Biochemist: A cysteine sits on a helix of this bacterial winged helix-turn-helix transcriptional regulator, in a site bordered by lysines. Our binder is a nanobody, numbered sequentially rather than by an antibody scheme.

The target: MFGENGEKNQSDAKRASRILECLSSPIRLLIVCSLIDGAKNVSAFTSKIGTTKGNISQHLRILEDNGILESEKKGNKVFYSIKNKKIIKLIKEVKKVCQKEKL

The starting nanobody: QVQLQESGGGLVQAGGSLRLSCAASGITVRDAWMAWYRQTPGKQRERIAIILFEEMIDYVDSVKGRFTISRDDAKNTMYLQMNSLIPEDTAVYYCNLLDVIDDELVQFWGRGTQVTVSS

Predicted complex (target, then binder):
């Protein structure tokens, strides 16, 4: 039983869960990691990730719809960047956990 | 003090090879995102290779298959093996380290090393 703060705690858990679910895909994680040093367009990902442009665009939309990425049109191209820079800090901690398993 | 020092640049004939090194001090390369950038006069620096996770390496298309980035944690050094060089690879090559320090995203840069590929 959560009391008056219980509804706020459940709302925070849902938001956190959504962010984690978005990053649980290896493809989406690679996309976000590729953006740690700045904005890139869709073509920057297609050949590197070994999947189709349509598949990459679907993953980019999922990341944008969930507030992880944002986009900006410049001419005929759409550029994506990390919306909340704290996501980079989260990815760093994930990186540390993965390295810890090799000890 | 964090310092990055590139070495191994120089003049090479087209088709040749070079190996660049980036020795780091004051910070551990294993704990950071390590990358190589290059820059020709009048253009912005371009990231050409980065180690994202231990086994996740990203290359730009223009160097993929010819360049190999690697890291030696014991020597705290990053490398770039450059094969099948072409004149378009002529640039200043920079070592870059990106990390989160005290909750801030921080970048460190080497001074750069010139690579010149002649035909």
């Amino acid at each position: 039983m959560f009391g008056e703060n219980g509804e706020k705690n459940q709302s925070d858990a849902k938001r956190a869960s959504r962010i984690l679910e978005c990053l649980s895909s290896p493809i989406r994680l690679l996309i976000v990691c590729s953006l740690i040093d700045g904005a890139k367009n869709v073509s920057a990902f297609t050949s590197k990730i070994g999947t189709t442009k349509g598949n990459i665009s679907q993953h980019l939309r999922i990341l944008e719809d969930n507030g992880i990425l944002e986009s900006e049109k410049k001419g005929n191209k759409v550029f994506y960047s990390i919306k909340n820079k704290k996501i980079i800090k989260l990815i760093k901690e994930v990186k540390k956990v993965c390295q810890k398993e090799k000890l | 003090q964090v310092q990055l020092q590139e070495s191994g640049g120089g003049l090479v004939q087209a088709g040749g090879s070079l190996r660049l090194s980036c020795a780091a001090s004051g910070i551990t390369v294993r704990d950071a995102w390590m990358a190589w950038y290059r820059q020709t006069p009048g253009k912005q620096r371009e990231r050409i290779a980065i180690i994202l996770f231990e086994e996740m390496i990203d290359y730009v298309d223009s160097v993929k298959g010819r360049f190999t980035i690697s890291r030696d944690d014991a020597k705290n050094t990053m490398y770039l093996q450059m094969n099948s060089l072409i004149p378009e690879d002529t640039a200043v090559y920079y070592c870059n380290l990106l990390d989160v320090i005290d909750d801030e995203l921080v970048q460190f840069w080497g001074r750069g090393t010139q690579v010149t590929v002649s035909s």

Structural biologist: Every structure and outcome here is computed, with nothing made or measured. Each step is compared with the parent, the best design so far.

Biochemist: The first step is Leu52→Pro in CDR2, where the leucine rests against the target's Cys33. What happens?

Structural biologist: A large predicted loss, with no reliable placement of the nanobody. Proline restricts the backbone, which this loop may not tolerate in its present setting.

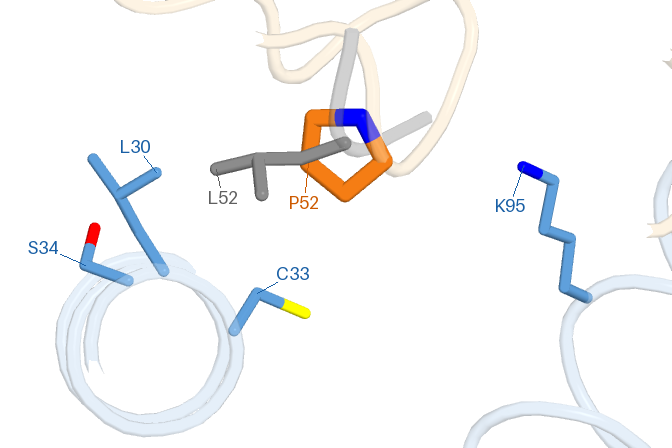
Leu52→Pro near target Leu30, Cys33, Ser34 and Lys95, with the old side chain gray, the new one orange and target residues blue. These views use one predicted model apiece and draw its polar contacts as dashes; a bond that most other predictions lack is treated as absent in the text.

Biochemist: What about Phe53→Glu/Asp99→Glu? In CDR2, Phe53 touches target Leu29, Cys33 and Lys95; in CDR3, Asp99 forms a salt bridge with target Lys92.

Structural biologist: The predicted effect is strongly negative, and the binding mode is uncertain. Putting a charge on a greasy patch is probably costly, though the longer acid at 99 may contribute.

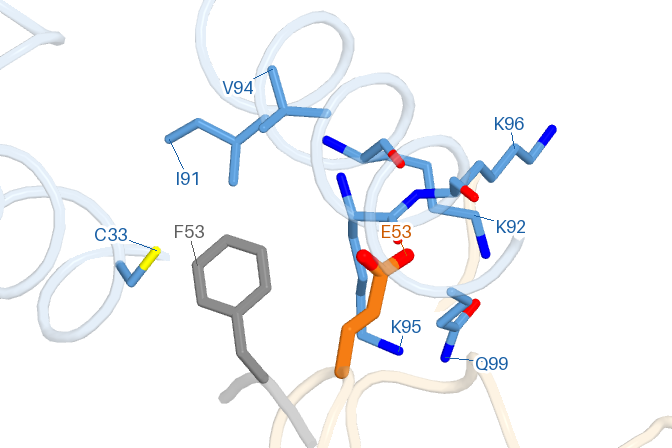
Phe53→Glu overlaid on the parent's pose, near target Cys33, Ile91, Val94 and Lys95.

Biochemist: And Met34→Pro, at a CDR1 position with no consistent target contact?

Structural biologist: That brings a predicted gain and becomes the parent. The proline makes no steady contact either. The binder's Val100 shifts from target Lys92 to Ile88, and its Asp61 loses a hydrogen bond to Ser47. Proline might shape the backbone beside the binder's Trp33, but the contacts don't explain the result.

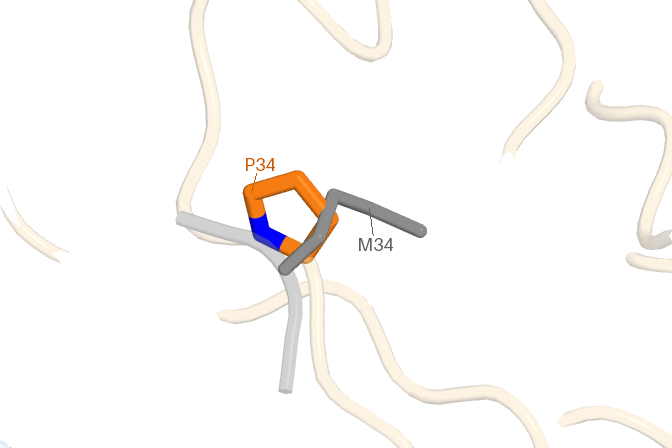
Met34→Pro, with no target residue near enough to draw.

Biochemist: Next is Asp31→Thr/Leu98→Ile. Asp31 in CDR1 grazes target Lys92, Lys95 and Gln99, while Leu98 in CDR3 meets target Ile36.

Structural biologist: The predicted effect is positive, and both carry forward. Thr31 lies against target Lys96, and Ile98 reaches Asp37 as well as Ile36. The binder's Leu52 and Leu105 pick up Leu30 and Ile36, respectively. Closer nonpolar packing may help, but neither mutation can be credited alone.

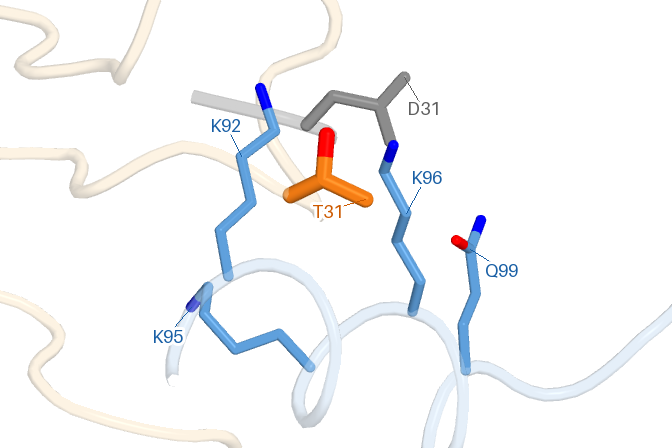
Asp31→Thr near target Lys92, Lys95, Lys96 and Gln99.

Biochemist: Phe53 now touches target Leu29, Ile91, Val94, Lys95 and Cys98, and Asp103 in CDR3 pairs with Lys89. How does Phe53→Pro/Asp103→Thr fare?

Structural biologist: It gives a large predicted loss and no trustworthy complex. Proline cannot span the ring's patch, and threonine has no charge to offer the lysine. Either could be responsible.

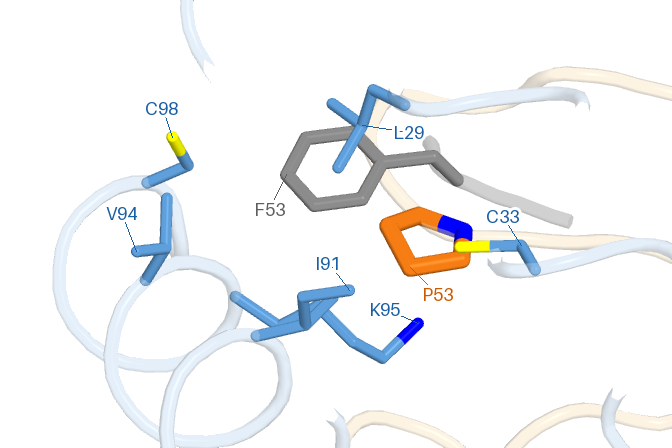
Phe53→Pro overlaid on the parent's pose, near target Leu29, Ile91, Val94 and Cys98.

Biochemist: Then Phe53→Ile/Asp99→Thr, changing that same ring and the partner of target Lys92?

Structural biologist: The predicted loss is large. Ile53 touches target Leu29, Cys33 and Lys95 but misses Ile91 and Val94, and Thr99 only brushes Lys92. Shorter reach and a missing salt bridge plausibly both matter.

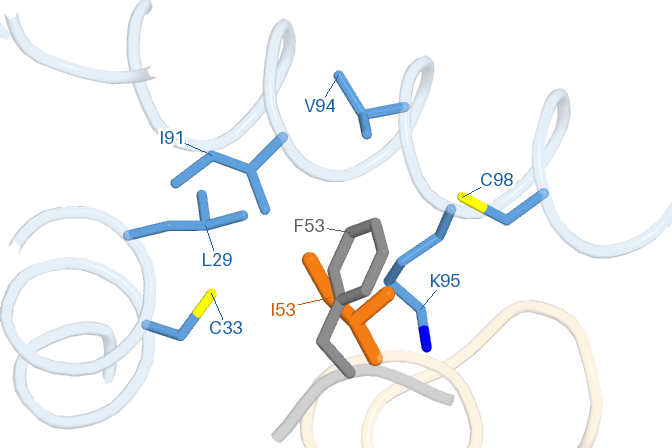
Phe53→Ile near target Leu29, Cys33, Ile91 and Val94.

Biochemist: Consider Leu52→Pro/Asp58→Ile, both in CDR2. Leu52 contacts target Leu30 and Cys33, and Asp58 has a salt bridge with Lys48.

Structural biologist: A predicted gain, making this the parent. Pro52 keeps target Cys33 and adds a backbone hydrogen bond to Lys95. Ile58 spreads across Leu30, Cys33, Ser34 and Lys48, coverage that seems to outweigh the salt bridge. This proline fared badly alone in the starting design, so its effect appears to depend on Ile58 or the intervening mutations.

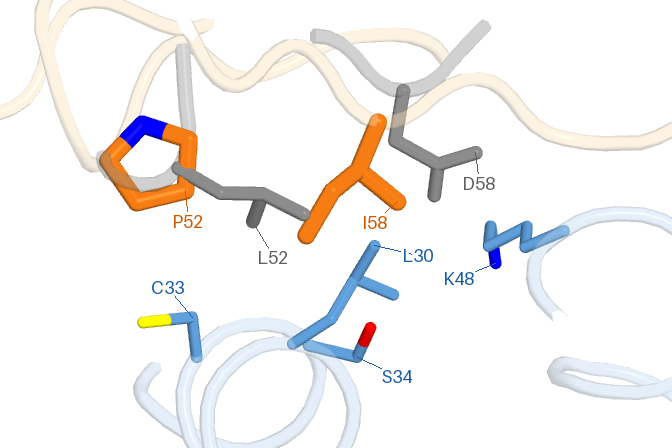
Leu52→Pro/Asp58→Ile near target Leu30, Cys33, Ser34 and Lys48.

Biochemist: What of Arg30→Phe/Phe53→Leu? Arg30 in CDR1 leans on target Gln99 and hydrogen-bonds to it through the backbone. Phe53 covers Leu29, Cys33, Ile91, Val94 and Lys95.

Structural biologist: Here the predicted effect is negative. Phe30 touches target Cys98 and Gln99 without the hydrogen bond, and Leu53 retains only Lys95. The vacated hydrophobic patch is a likely cause.

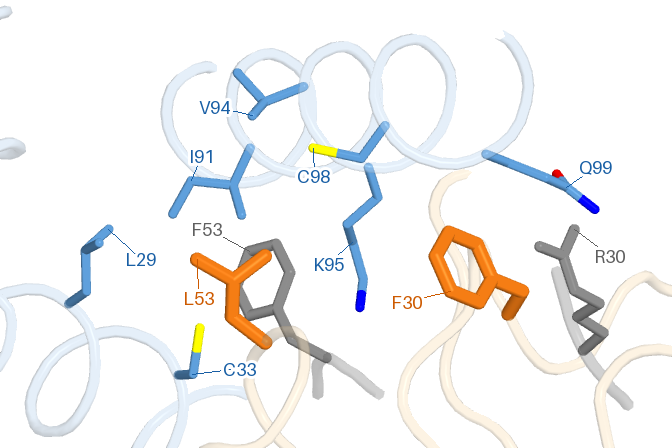
Arg30→Phe/Phe53→Leu near target Leu29, Ile91, Lys95, Cys98 and Gln99.

Biochemist: How about Ala32→Ser/Leu105→Ile? Ala32 in CDR1 skims target Lys95, and Leu105 in CDR3 sits against Ile88.

Structural biologist: The predicted effect is neutral, so the parent stays. Ser32 makes a backbone hydrogen bond to target Lys95, and Ile105 keeps Ile88 while adding Lys85. These conservative swaps seem tolerated.

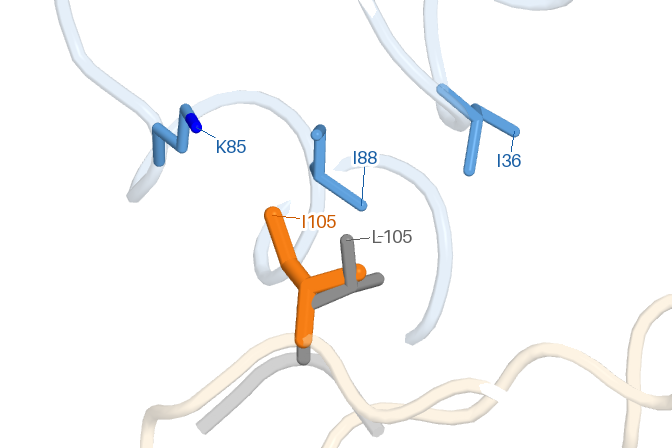
Leu105→Ile near target Ile36, Lys85 and Ile88.

Biochemist: Now Thr31→Asp/Trp33→Phe in CDR1. Thr31 has a backbone hydrogen bond to target Lys92, and Trp33 contacts Ile36, Ile88, Ile91, Lys92 and Lys95.

Structural biologist: No appreciable change is predicted, and neither is kept. Asp31 only grazes target Lys92 and Lys95, while Phe33 holds Ile36, Ile91 and Lys92. The smaller ring may suffice, or an acid near the lysines may offset its cost.

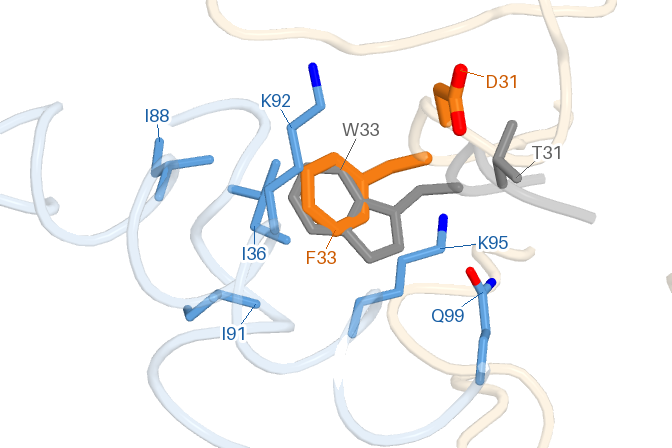
Thr31→Asp/Trp33→Phe near target Ile36, Ile88, Ile91, Lys92 and Lys95.

Biochemist: And Pro52→Ala/Asp99→Ser? The proline contacts target Cys33 and Lys95, and the aspartate still pairs with Lys92.

Structural biologist: A large predicted loss, with no dependable docking. Alanine may loosen the loop, and serine removes the charge; the two effects can't be separated.

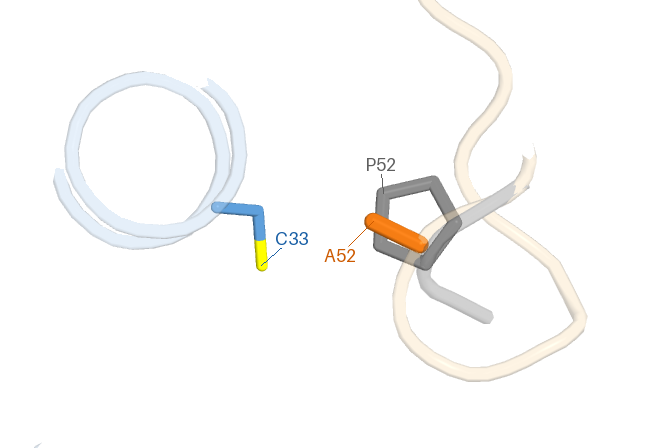
Pro52→Ala overlaid on the parent's pose, beside target Cys33.

Biochemist: What if the pair is Trp33→Phe/Asp99→Ser, altering the ring among the target's isoleucines and the salt bridge to Lys92?

Structural biologist: The predicted effect is strongly negative. Phe33 makes the same contacts as before, and Ser99 hydrogen-bonds to target Lys92. Since Phe33 was tolerated alongside Asp31, suspicion falls on the serine: a neutral hydrogen bond seems a poor substitute for the charge pair.

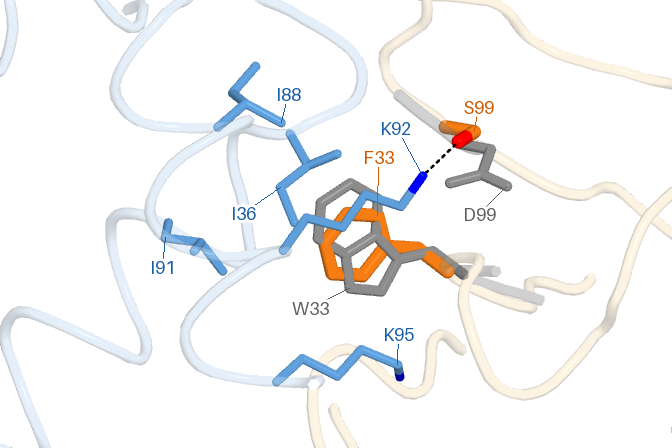
Trp33→Phe/Asp99→Ser near target Ile36, Ile88, Ile91 and Lys92.

Biochemist: Thr31→Tyr/Phe53→Trp enlarges both the residue bonded to target Lys92 and the ring stretching from Leu29 to Val94. The result?

Structural biologist: It comes out as a predicted loss. Tyr31 touches target Lys96 but gives up the hydrogen bond. Trp53 keeps Ile91, Val94 and Lys95 yet leaves Leu29 and Cys33, and the binder's Met56 and Ile58 also come off Cys33. The bulkier ring may push the loop away.

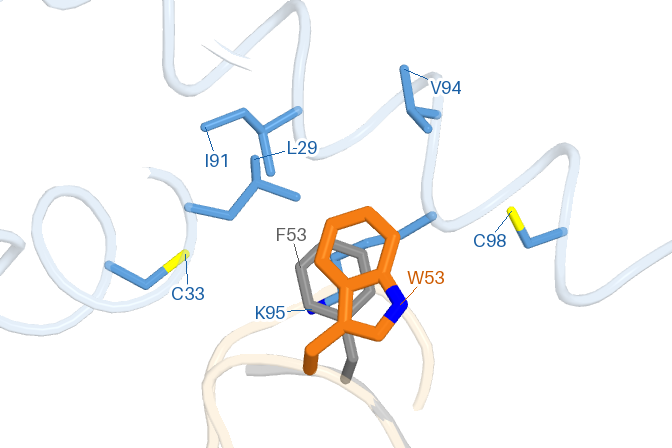
Phe53→Trp near target Leu29, Cys33, Ile91 and Val94.

Biochemist: Then Glu55→Tyr/Ile58→Trp in CDR2? Glu55 hardly reaches target Lys102, whereas Ile58 covers Leu30, Cys33, Ser34 and Lys48.

Structural biologist: That is a large predicted loss. Tyr55 finds no lasting partner, Trp58 retains only target Lys48, and the binder's Glu54 loses its salt bridge to Lys102. Tryptophan is probably too big to settle where isoleucine fits.

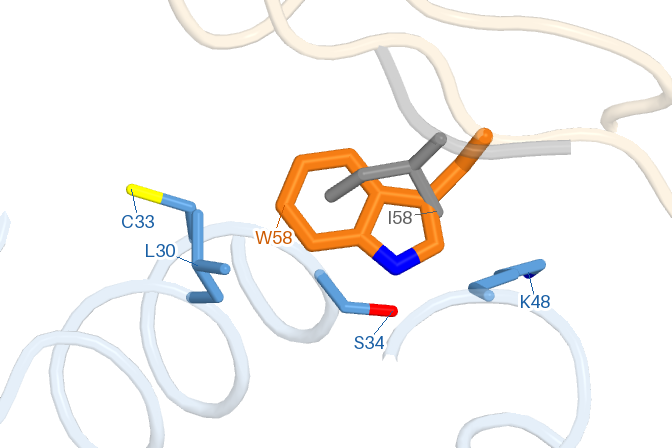
Ile58→Trp near target Leu30, Cys33, Ser34 and Lys48.

Biochemist: What does Thr31→Asp/Glu55→Asp do, replacing the threonine bonded to target Lys92 and the glutamate at the fringe of Lys102?

Structural biologist: The predicted effect is positive, giving a new parent. Asp31 lightly brushes target Lys92 and Lys95, and Asp55 has no stable contact. The backbone hydrogen bond to Lys95 passes from the binder's Pro52 to its Arg30. Extra negative charge near the lysines may help, but the contacts offer no clear explanation.

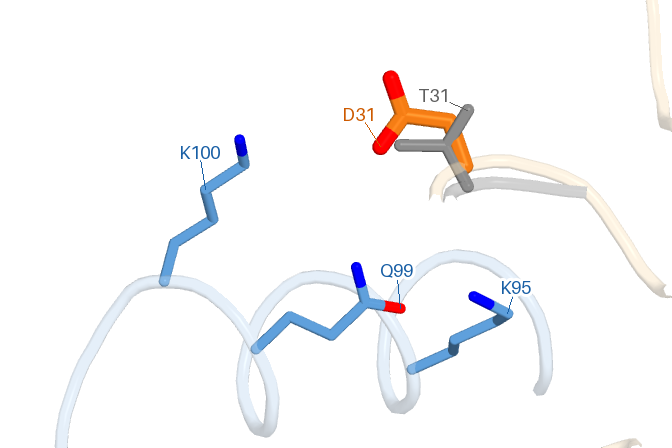
Thr31→Asp near target Lys95, Gln99 and Lys100.

Biochemist: And Asp55→Glu/Ile58→Asp? Asp55 is clear of the target, and Ile58 still lies over the patch around Cys33.

Structural biologist: A predicted loss follows. Glu55 makes no steady contact. Asp58 touches target Leu30 and restores the Lys48 salt bridge, but leaves Cys33 and Ser34. That fits a preference for nonpolar coverage here, although position 55 changes too.

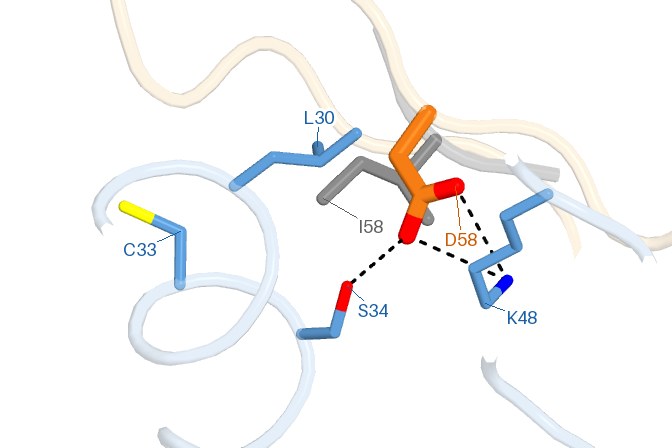
Ile58→Asp near target Leu30, Cys33, Ser34 and Lys48.

Biochemist: How about Phe53→Val/Tyr59→Val in CDR2? Phe53 occupies its usual hydrophobic patch, and Tyr59 just skims target Lys48.

Structural biologist: The predicted effect is heavily negative. Val59 still skims Lys48, but Val53 scarcely reaches target Cys33, and the binder's Met56 loses Leu29 and Cys33. Valine looks too short to fill the ring's space.

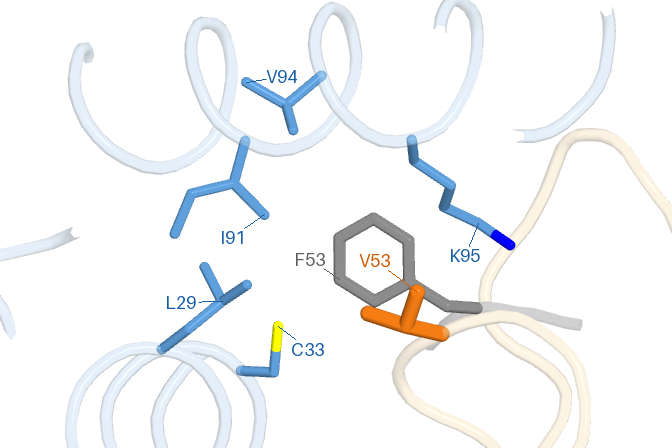
Phe53→Val near target Leu29, Cys33, Ile91 and Val94.

Biochemist: What about Phe53→Leu/Asp99→Trp, at that same patch and the salt bridge with target Lys92?

Structural biologist: The predicted loss is large. Leu53 touches target Leu29, Val94 and Lys95 but misses Cys33 and Ile91, and Trp99 only glances off Lys92. Thinner packing and the lost charge pair probably add up.

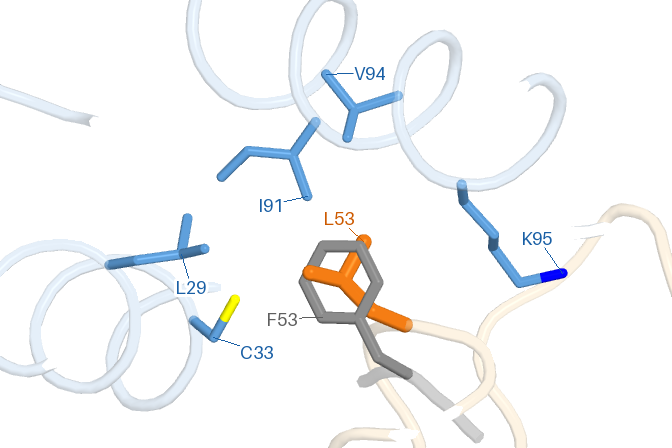
Phe53→Leu near target Leu29, Cys33, Ile91 and Val94.

Biochemist: Which design comes out best overall?

Structural biologist: The one carrying Met34→Pro/Leu52→Pro/Glu55→Asp/Asp58→Ile/Leu98→Ile, with position 31 back at aspartate. It shows a large predicted gain over the start, and its interface is modelled with confidence.

Its sequence: QVQLQESGGGLVQAGGSLRLSCAASGITVRDAWPAWYRQTPGKQRERIAIIPFEDMIIYVDSVKGRFTISRDDAKNTMYLQMNSLIPEDTAVYYCNLIDVIDDELVQFWGRGTQVTVSS

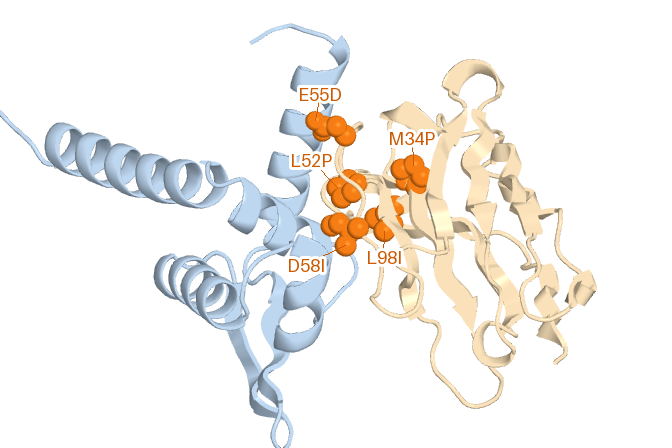
The final complex, with the target pale blue, the binder pale orange and side chains that differ from the start as orange spheres.

Biochemist: So what does this target want from a binder?

Structural biologist: The predictions favor well-fitted hydrophobic side chains on its helices, with acids facing the surrounding lysines. On the binder, that means phenylalanine at 53 between target Leu29, Cys33, Ile91 and Val94, isoleucine at 58 and Met56 around Cys33, and an aromatic at 33 against Ile36 and Ile91. Asp99 and Asp103 pair with target Lys92 and Lys89, while framework Tyr37 and Arg47 hold target Asp37. Proline is favored at 34, but at 52 only in the later setting.

The predictions argue against replacing Phe53 or Asp99, and against tryptophan or a return to aspartate at 58. Each of those changes came with a second mutation, so the advice rests on a recurring pattern rather than on isolated effects.